# Redesigning a nanobody against a Nautilia periplasmic protein

The target was a periplasmic protein from Nautilia, possibly a single domain of it: MKKIFSLSILVIFAFAFNVNQTYTCETLGLSFKENNKTYNIPNNEKTKAQLQKTLKALYAVKIKPQDKSLVIYVDNKSDTLDFVKMVDNKVPLYKTKASDLFILTDPKSSQIGISIPAQKMIIYYQCK

The starting nanobody, numbered sequentially rather than by an antibody scheme: EVQLVESGGGLVQAGGSLRLSCVASGIGYELPAAAWYRQPPGNERDWVATIIFTLKSYADSVKGRFTVSRDNAKNTLYLQMNSLEPEDTATYYCWDLINNIWGQGTLVTVSS

The predicted pose of the binder on its target:
Amino acid sequence: MKKIFSLSILVIFAFAFNVNQTYTCETLGLSFKENNKTYNIPNNEKTKAQLQKTLKALYAVKIKPQDKSLVIYVDNKSDTLDFVKMVDNKVPLYKTKASDLFILTDPKSSQIGISIPAQKMIIYYQCK
Amino acid sequence: EVQLVESGGGLVQAGGSLRLSCVASGIGYELPAAAWYRQPPGNERDWVATIIFTLKSYADSVKGRFTVSRDNAKNTLYLQMNSLEPEDTATYYCWDLINNIWGQGTLVTVSS
Repeated sequence: MKKIFSLSILVIFAFAFNVNQTYTCETLGLSFKENNKTYNIPNNEKTKAQLQKTLKALYAVKIKPQDKSLVIYVDNKSDTLDFVKMVDNKVPLYKTKASDLFILTDPKSSQIGISIPAQKMIIYYQCK
Repeated sequence: EVQLVESGGGLVQAGGSLRLSCVASGIGYELPAAAWYRQPPGNERDWVATIIFTLKSYADSVKGRFTVSRDNAKNTLYLQMNSLEPEDTATYYCWDLINNIWGQGTLVTVSS
């Protein structure tokens, strides 16, 4: 693969997310659309308390990537999302069986986006 | 320049209801993420309720009695207060979470 170009242990370093490893993800902020405008609320010292109050268990989540799926943990409950496709040739997209929640993973930044279509909202996270 | 103006405060008997409004002004300004706070006499400002787009959250002391909502056509945030208690007596403030702008407040007095 072209993205496995110089590292002898590319399975470990070439991918932001290792299979079967659990990552802790904390919100970077959220975006939503209203009246054809996109609004962004970053997570910073001014907004943190309000994001915690409104996102509740979604303020921080855990993920565990698998071969063709992704497990998400929210408040110690889990759901398995199926791989759908690569977006823009770079970003894996996953969805729940009910298609009520989608997750985009970005292997280069160790970030994820959780899309909640019914809410027209995306929550962004930094994982470690 | 954005202004937030609260209204709807006043004197009400315990068990009564009030609806507070927070009108946002400014060309192209919308209020999709905001909070209500209150400051009881002689006390610090306490959080009451938050609305971020469709997500709503309430302080335990007002849960089930207060409802926050938005009317996009009027660019107005509402706080519906039911089953009011004397402990709800405070100046109520609207806060724009995105732009960090506060209104001037509206006084609510709940008599026994």

All the structures and binding effects described here came from computational prediction, and none was measured in a lab.

## Trial 1: E30V/N100E

The starting binder was changed by E30V/N100E, and a large predicted loss of binding followed. In CDR1, E30 had hydrogen-bonded to target Y39, while N100 in CDR3 lay against target K46. Valine cannot make that bond, but the variant could not be placed reliably, and neither change could be blamed alone. The starting design remained the baseline.

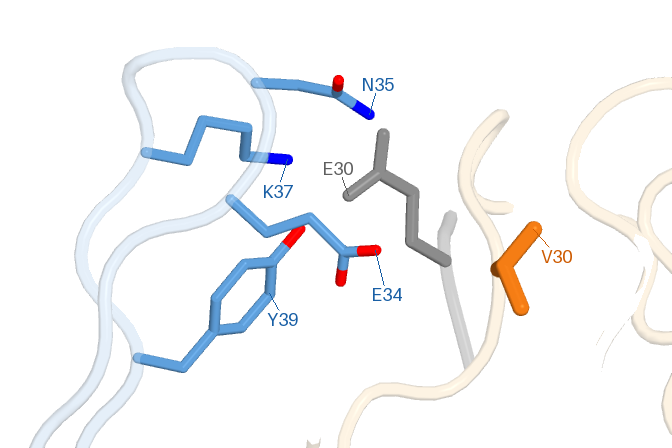
E30V laid onto the earlier pose, with the old side chain in gray, the new one in orange and target residues, including K37 and Y39, in blue. Only one of the repeated predictions is pictured each time, with dashes for its possible hydrogen bonds; the discussion ignores those that don't recur across predictions.

## Trial 2: I52F/L55N

Variant I52F/L55N was predicted to lower affinity sharply. Both CDR2 residues had made hydrophobic contacts: I52 with target L30, I41 and T54, and binder L55 with target M121. No dependable pose emerged, but phenylalanine may have crowded the first patch, and polar asparagine may have suited methionine poorly.

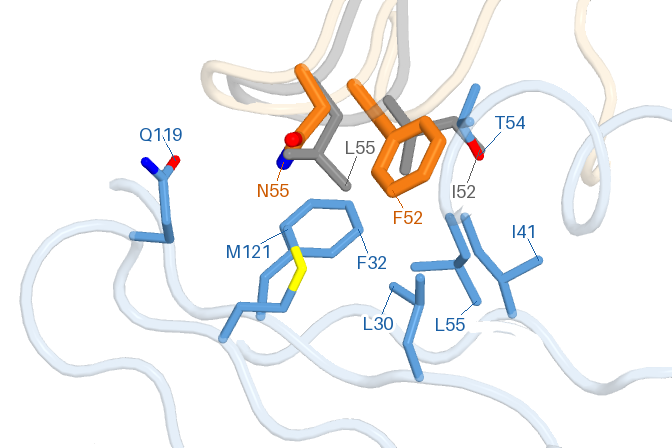
I52F/L55N overlaid on the earlier pose, near target L30, I41, T54 and M121.

## Trial 3: T50N

In modelled binding, the T50N variant was badly impaired. Binder T50 in CDR2 had hydrogen-bonded to target Q50 and rested against it and target T54. Asparagine is also polar, but it reaches farther and lacks threonine's methyl group. Shape therefore seemed to matter, although the new contacts were uncertain.

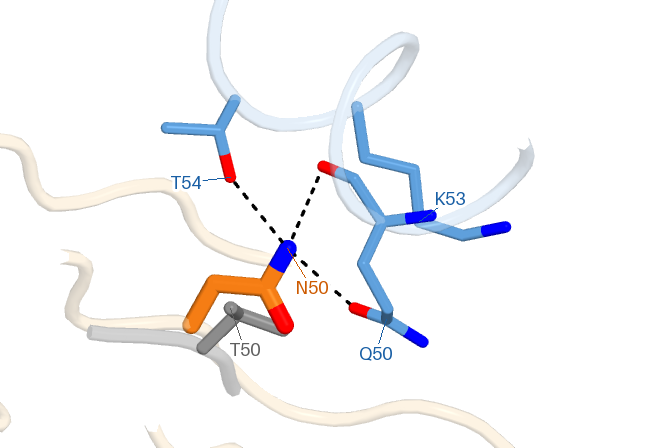
T50N beside target Q50, K53 and T54.

## Trial 4: I52S

The binder received I52S, and predicted binding fell steeply. Small, polar serine probably could not fill the space that isoleucine had occupied against target L30, I41 and T54. The variant had no trustworthy pose, but this single change suggested that the patch needed nonpolar bulk.

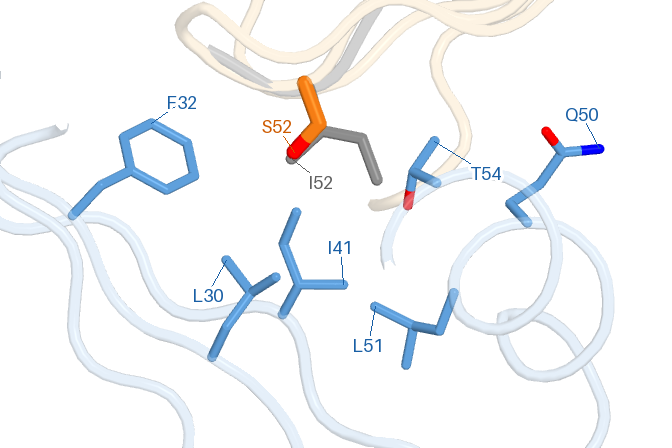
I52S laid onto the earlier pose, among target L30, I41 and T54.

## Trial 5: A35N/S57N

Variant A35N/S57N was computed to be strongly affinity-lowering. Binder A35 had only grazed target Q50, while S57 in CDR2 sat against target K53 and T54. Both changes enlarged a small side chain, so crowding was plausible, though there was no reliable structure to show where.

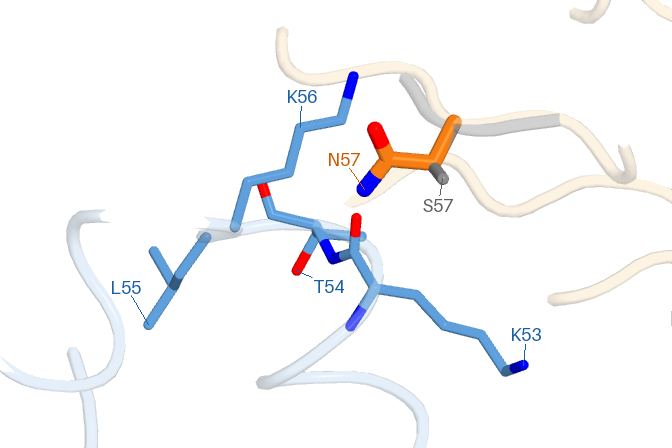
S57N overlaid on the earlier pose, beside target K53, T54 and K56.

## Trial 6: G28H/S57T

Binding-wise, the G28H/S57T variant was predicted to be far worse. Histidine replaced a flexible CDR1 glycine at the edge of target K37, and threonine added a methyl group where serine had met target K53 and T54. Either could have disturbed the fit, and the uncertain pose did not distinguish them.

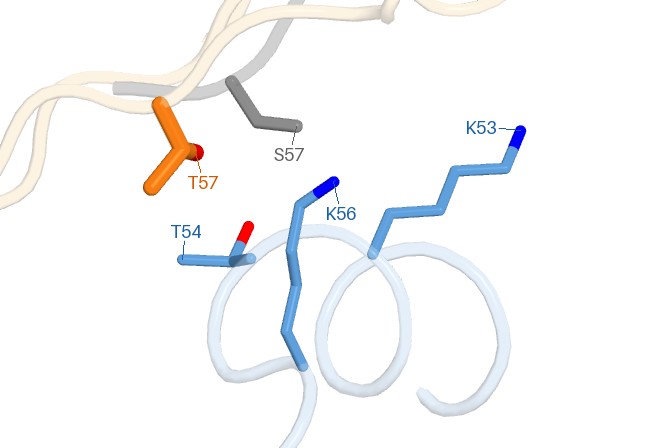
S57T with target K53, T54 and K56.

## Trial 7: L97I

The change L97I led to weaker predicted binding. L97 in CDR3 had leaned on target T47 and Q50. Isoleucine is just as large and similarly hydrophobic, but it branches closer to the backbone, which may have fitted this helical surface less well. Its own contacts could not be assigned.

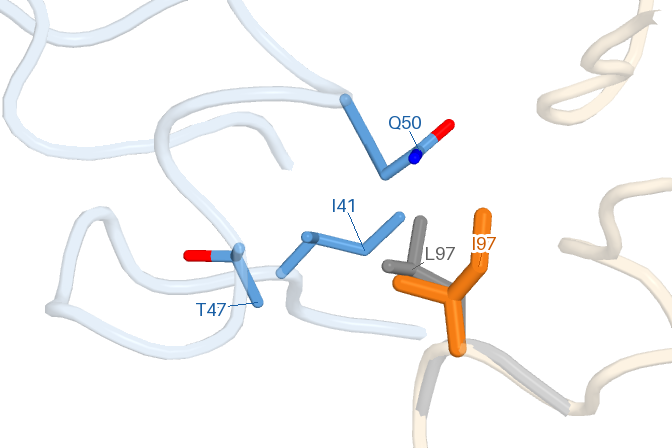
L97I near target I41, T47 and Q50.

## Trial 8: L97Y

Variant L97Y was predicted to reduce affinity greatly. Tyrosine brought a ring and a hydroxyl to the spot where leucine had met target T47 and Q50. Its long reach or polar tip may have been hard to accommodate, though no clear pose supported either explanation.

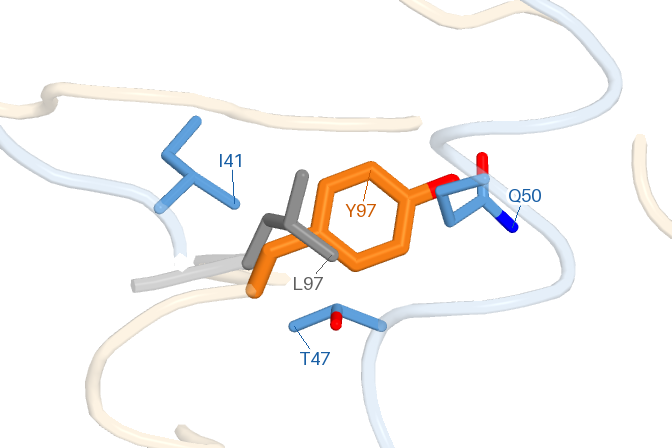
L97Y laid onto the earlier pose, near target I41, T47 and Q50.

## Trial 9: G28K/S57T

In computed binding, the G28K/S57T variant was impaired. Its placement was uncertain, but lysine could have put a like charge near target K37, and threonine again added bulk by target K53 and T54. Appearing in another losing pair made S57T a suspect without isolating it.

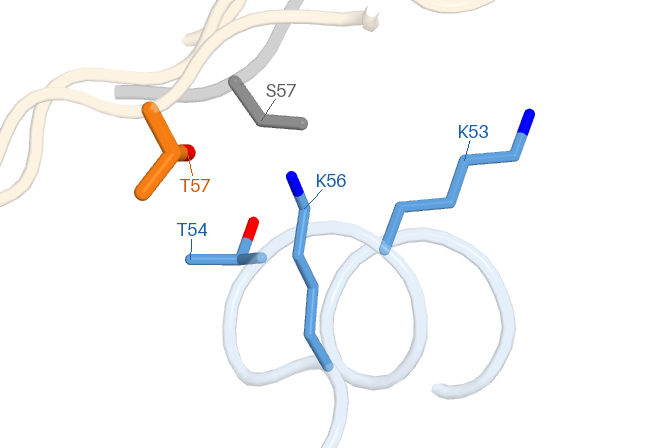
S57T alongside target K53, T54 and K56.

## Trial 10: A35N/I52L/T54H

The binder was changed by A35N/I52L/T54H, with a large predicted impairment. Binder A35 and T54 had only brushed target Q50 and Q119, respectively, whereas I52 sat firmly against target L30, I41 and T54. Leucine may have spoiled that fit, but without a settled pose the cause stayed open. The baseline was still the starting design.

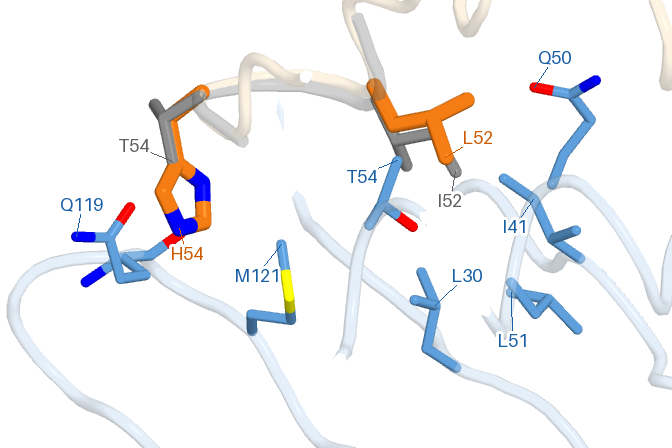
I52L/T54H overlaid on the earlier pose, with target L30, I41, T54 and Q119.

## Trial 11: F53Y

Variant F53Y was predicted to enhance affinity. The CDR2 ring stayed against target F32, E34 and M121, gave up K33 and K120, and gained a hydrogen bond to the backbone of target Q119. Nearby, binder I52 traded target I41 for Q50. Tyrosine probably helped by adding a polar anchor while keeping the aromatic packing. This variant became the baseline.

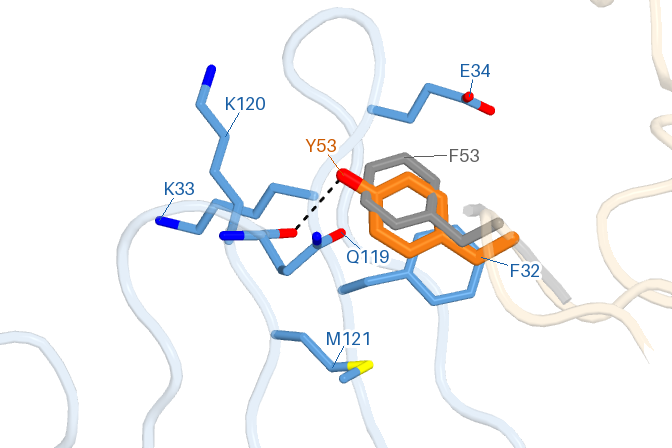
F53Y among target F32, E34, Q119 and M121.

## Trial 12: T54Q/I98M

Predicted binding for the T54Q/I98M variant was essentially unchanged. Glutamine lost the hydrogen bond that binder T54 had made to target Q119. In CDR3, the longer M98 kept target I41 and reached P42, while binder I52 picked up target L30, I41 and L51. The extra packing may have offset the lost bond, and neither change was kept.

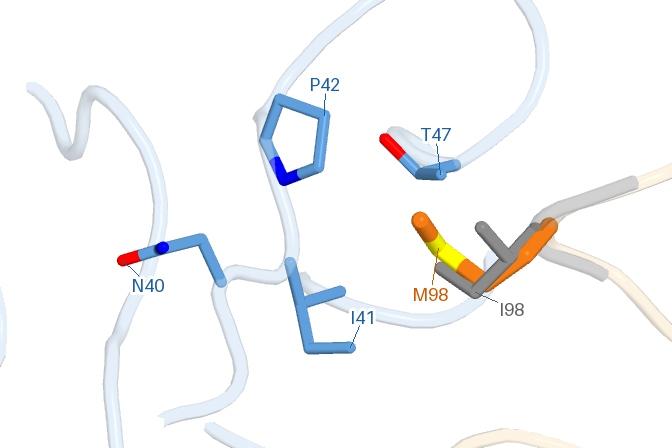
I98M beside target I41 and P42.

## Trial 13: E30H/S57G

The baseline received E30H/S57G, and predicted binding improved. Histidine gave up E30's salt bridge to target K37 and hydrogen bond to target Y39. Glycine lost serine's hydrogen bond to the target K53 backbone and now only skimmed that region.

Elsewhere, binder Y53 gained a hydrogen bond to the target K33 backbone, and binder L55 met target T54. Removing the serine side chain may have let CDR2 settle differently, but neither change was tested alone. Both entered the baseline.

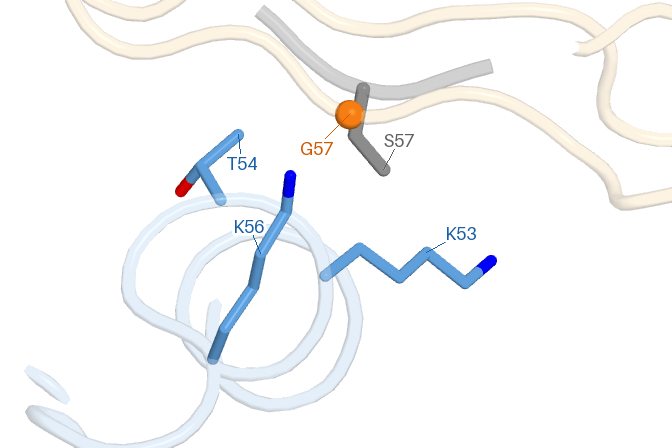
S57G next to target K53, T54 and K56.

## Trial 14: Y53Q/T54W/L97F

Variant Y53Q/T54W/L97F was modelled as roughly affinity-preserving. Q53 retained target F32, M121 and the Q119 backbone bond, but lost E34 and the K33 backbone bond. W54 dropped threonine's hydrogen bond and lay across target Q119 and M121, perhaps compensating with its broad surface. F97 met target Q50 as leucine had. The baseline stayed in place.

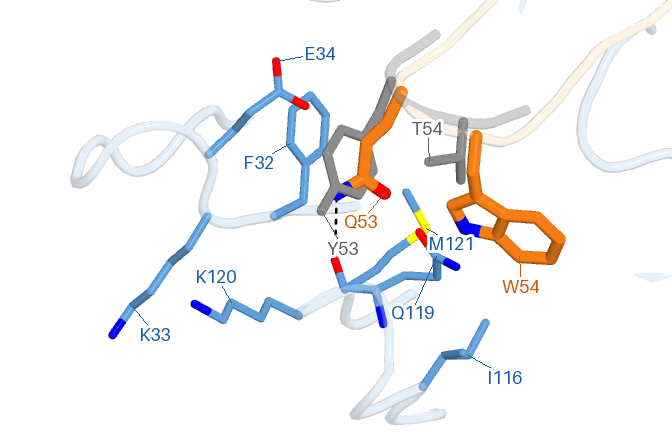
Y53Q/T54W with target F32, E34, Q119 and M121.

## Trial 15: L31I/Y53R/L55Y

Binding-wise, the L31I/Y53R/L55Y variant was predicted to be weaker, and it was dropped. R53 formed a salt bridge with target E34 but left M121. Y55 kept target T54 and M121 while losing leucine's contact with target L55. Binder position 31 made no lasting contact either way, so any effect there was probably indirect. The contacts did not single out a cause.

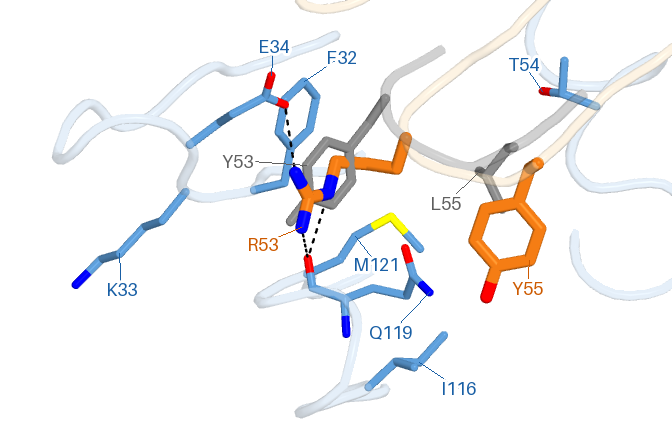
Y53R/L55Y near target F32, E34, T54 and M121.

## Trial 16: Y53R

The change Y53R alone had about no net effect on predicted binding and was not adopted. Arginine kept target F32 and the K33 backbone bond and formed a salt bridge with E34. Losing target Q119 and M121, and approaching positively charged K120, may have cancelled that gain. The previous trial's loss therefore probably involved L31I or L55Y.

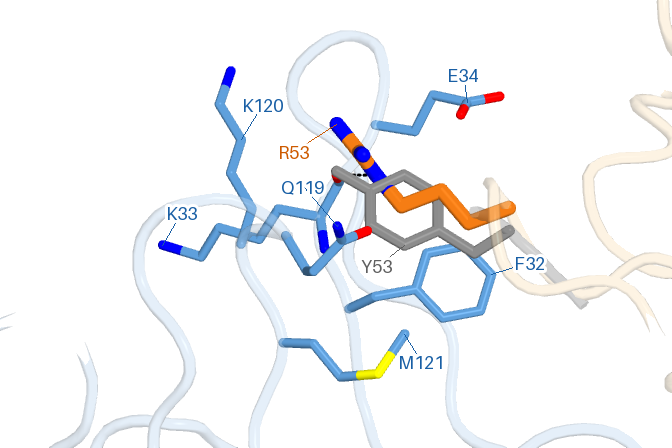
Y53R among target F32, K33, E34 and K120.

## Trial 17: A35S/Y53R/N100Y

Variant A35S/Y53R/N100Y was computed to be affinity-enhancing and became the baseline. Binder N100 had no longer made a stable contact, whereas Y100 hydrogen-bonded to target N44 and lay against K46. S35 only grazed target Q50, and R53 repeated its previous contacts. Binder I52 gained target F32 and I41, while T50 lost its bond to target Q50. Since Y53R alone was neutral, N100Y was a plausible contributor, but it was never isolated.

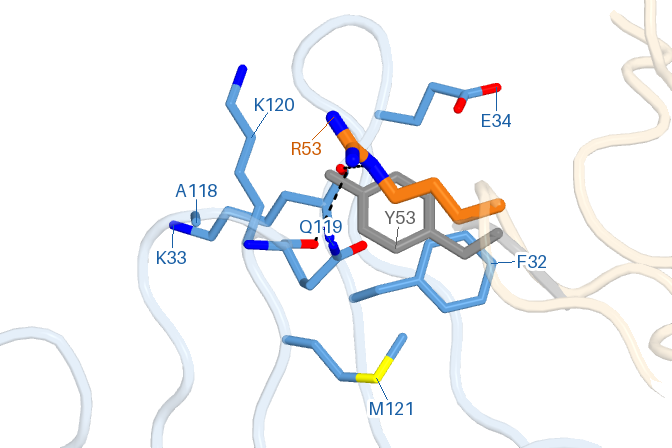
Y53R beside target F32, K33, E34 and K120.

## The result: E30H/A35S/F53R/S57G/N100Y

The best design came from trial 17. It had a confidently modelled interface and was predicted to bind far better than the start.

Its sequence: EVQLVESGGGLVQAGGSLRLSCVASGIGYHLPAASWYRQPPGNERDWVATIIRTLKGYADSVKGRFTVSRDNAKNTLYLQMNSLEPEDTATYYCWDLINYIWGQGTLVTVSS

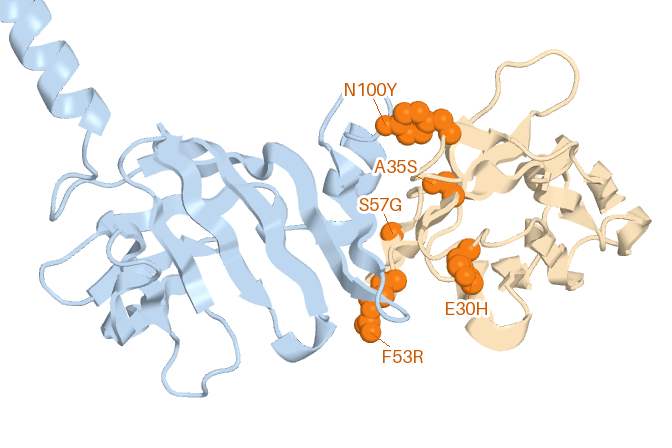
The final complex, with the target in pale blue, the binder in pale orange and the side chains that differ from the start as orange spheres.

## What this target wants from a binder

The predictions favored an interface built around CDR2: threonine at binder position 50 against target Q50 and T54, isoleucine at 52 against target F32, I41 and T54, and leucine at 55 against target M121. Position 53 did best with a side chain that touched target F32 and also made polar bonds, as tyrosine and arginine did. The framework contributed too, with binder Y37 hydrogen-bonding to target Q50, and binder D60 and R70 forming salt bridges with target K53 and E34.

In CDR3, the predictions favored leucine at 97 over isoleucine or tyrosine, although phenylalanine was tolerated in combination. Tyrosine at 100, reaching target N44 and K46, and glycine at 57 in CDR2 were each favored as part of a group of changes.

The clearest changes to avoid were T50N, I52S, L97I and L97Y, each predicted to weaken binding on its own. Every variant that enlarged position 57 or placed asparagine at 35 also fared worse in the predictions, though always with other changes present.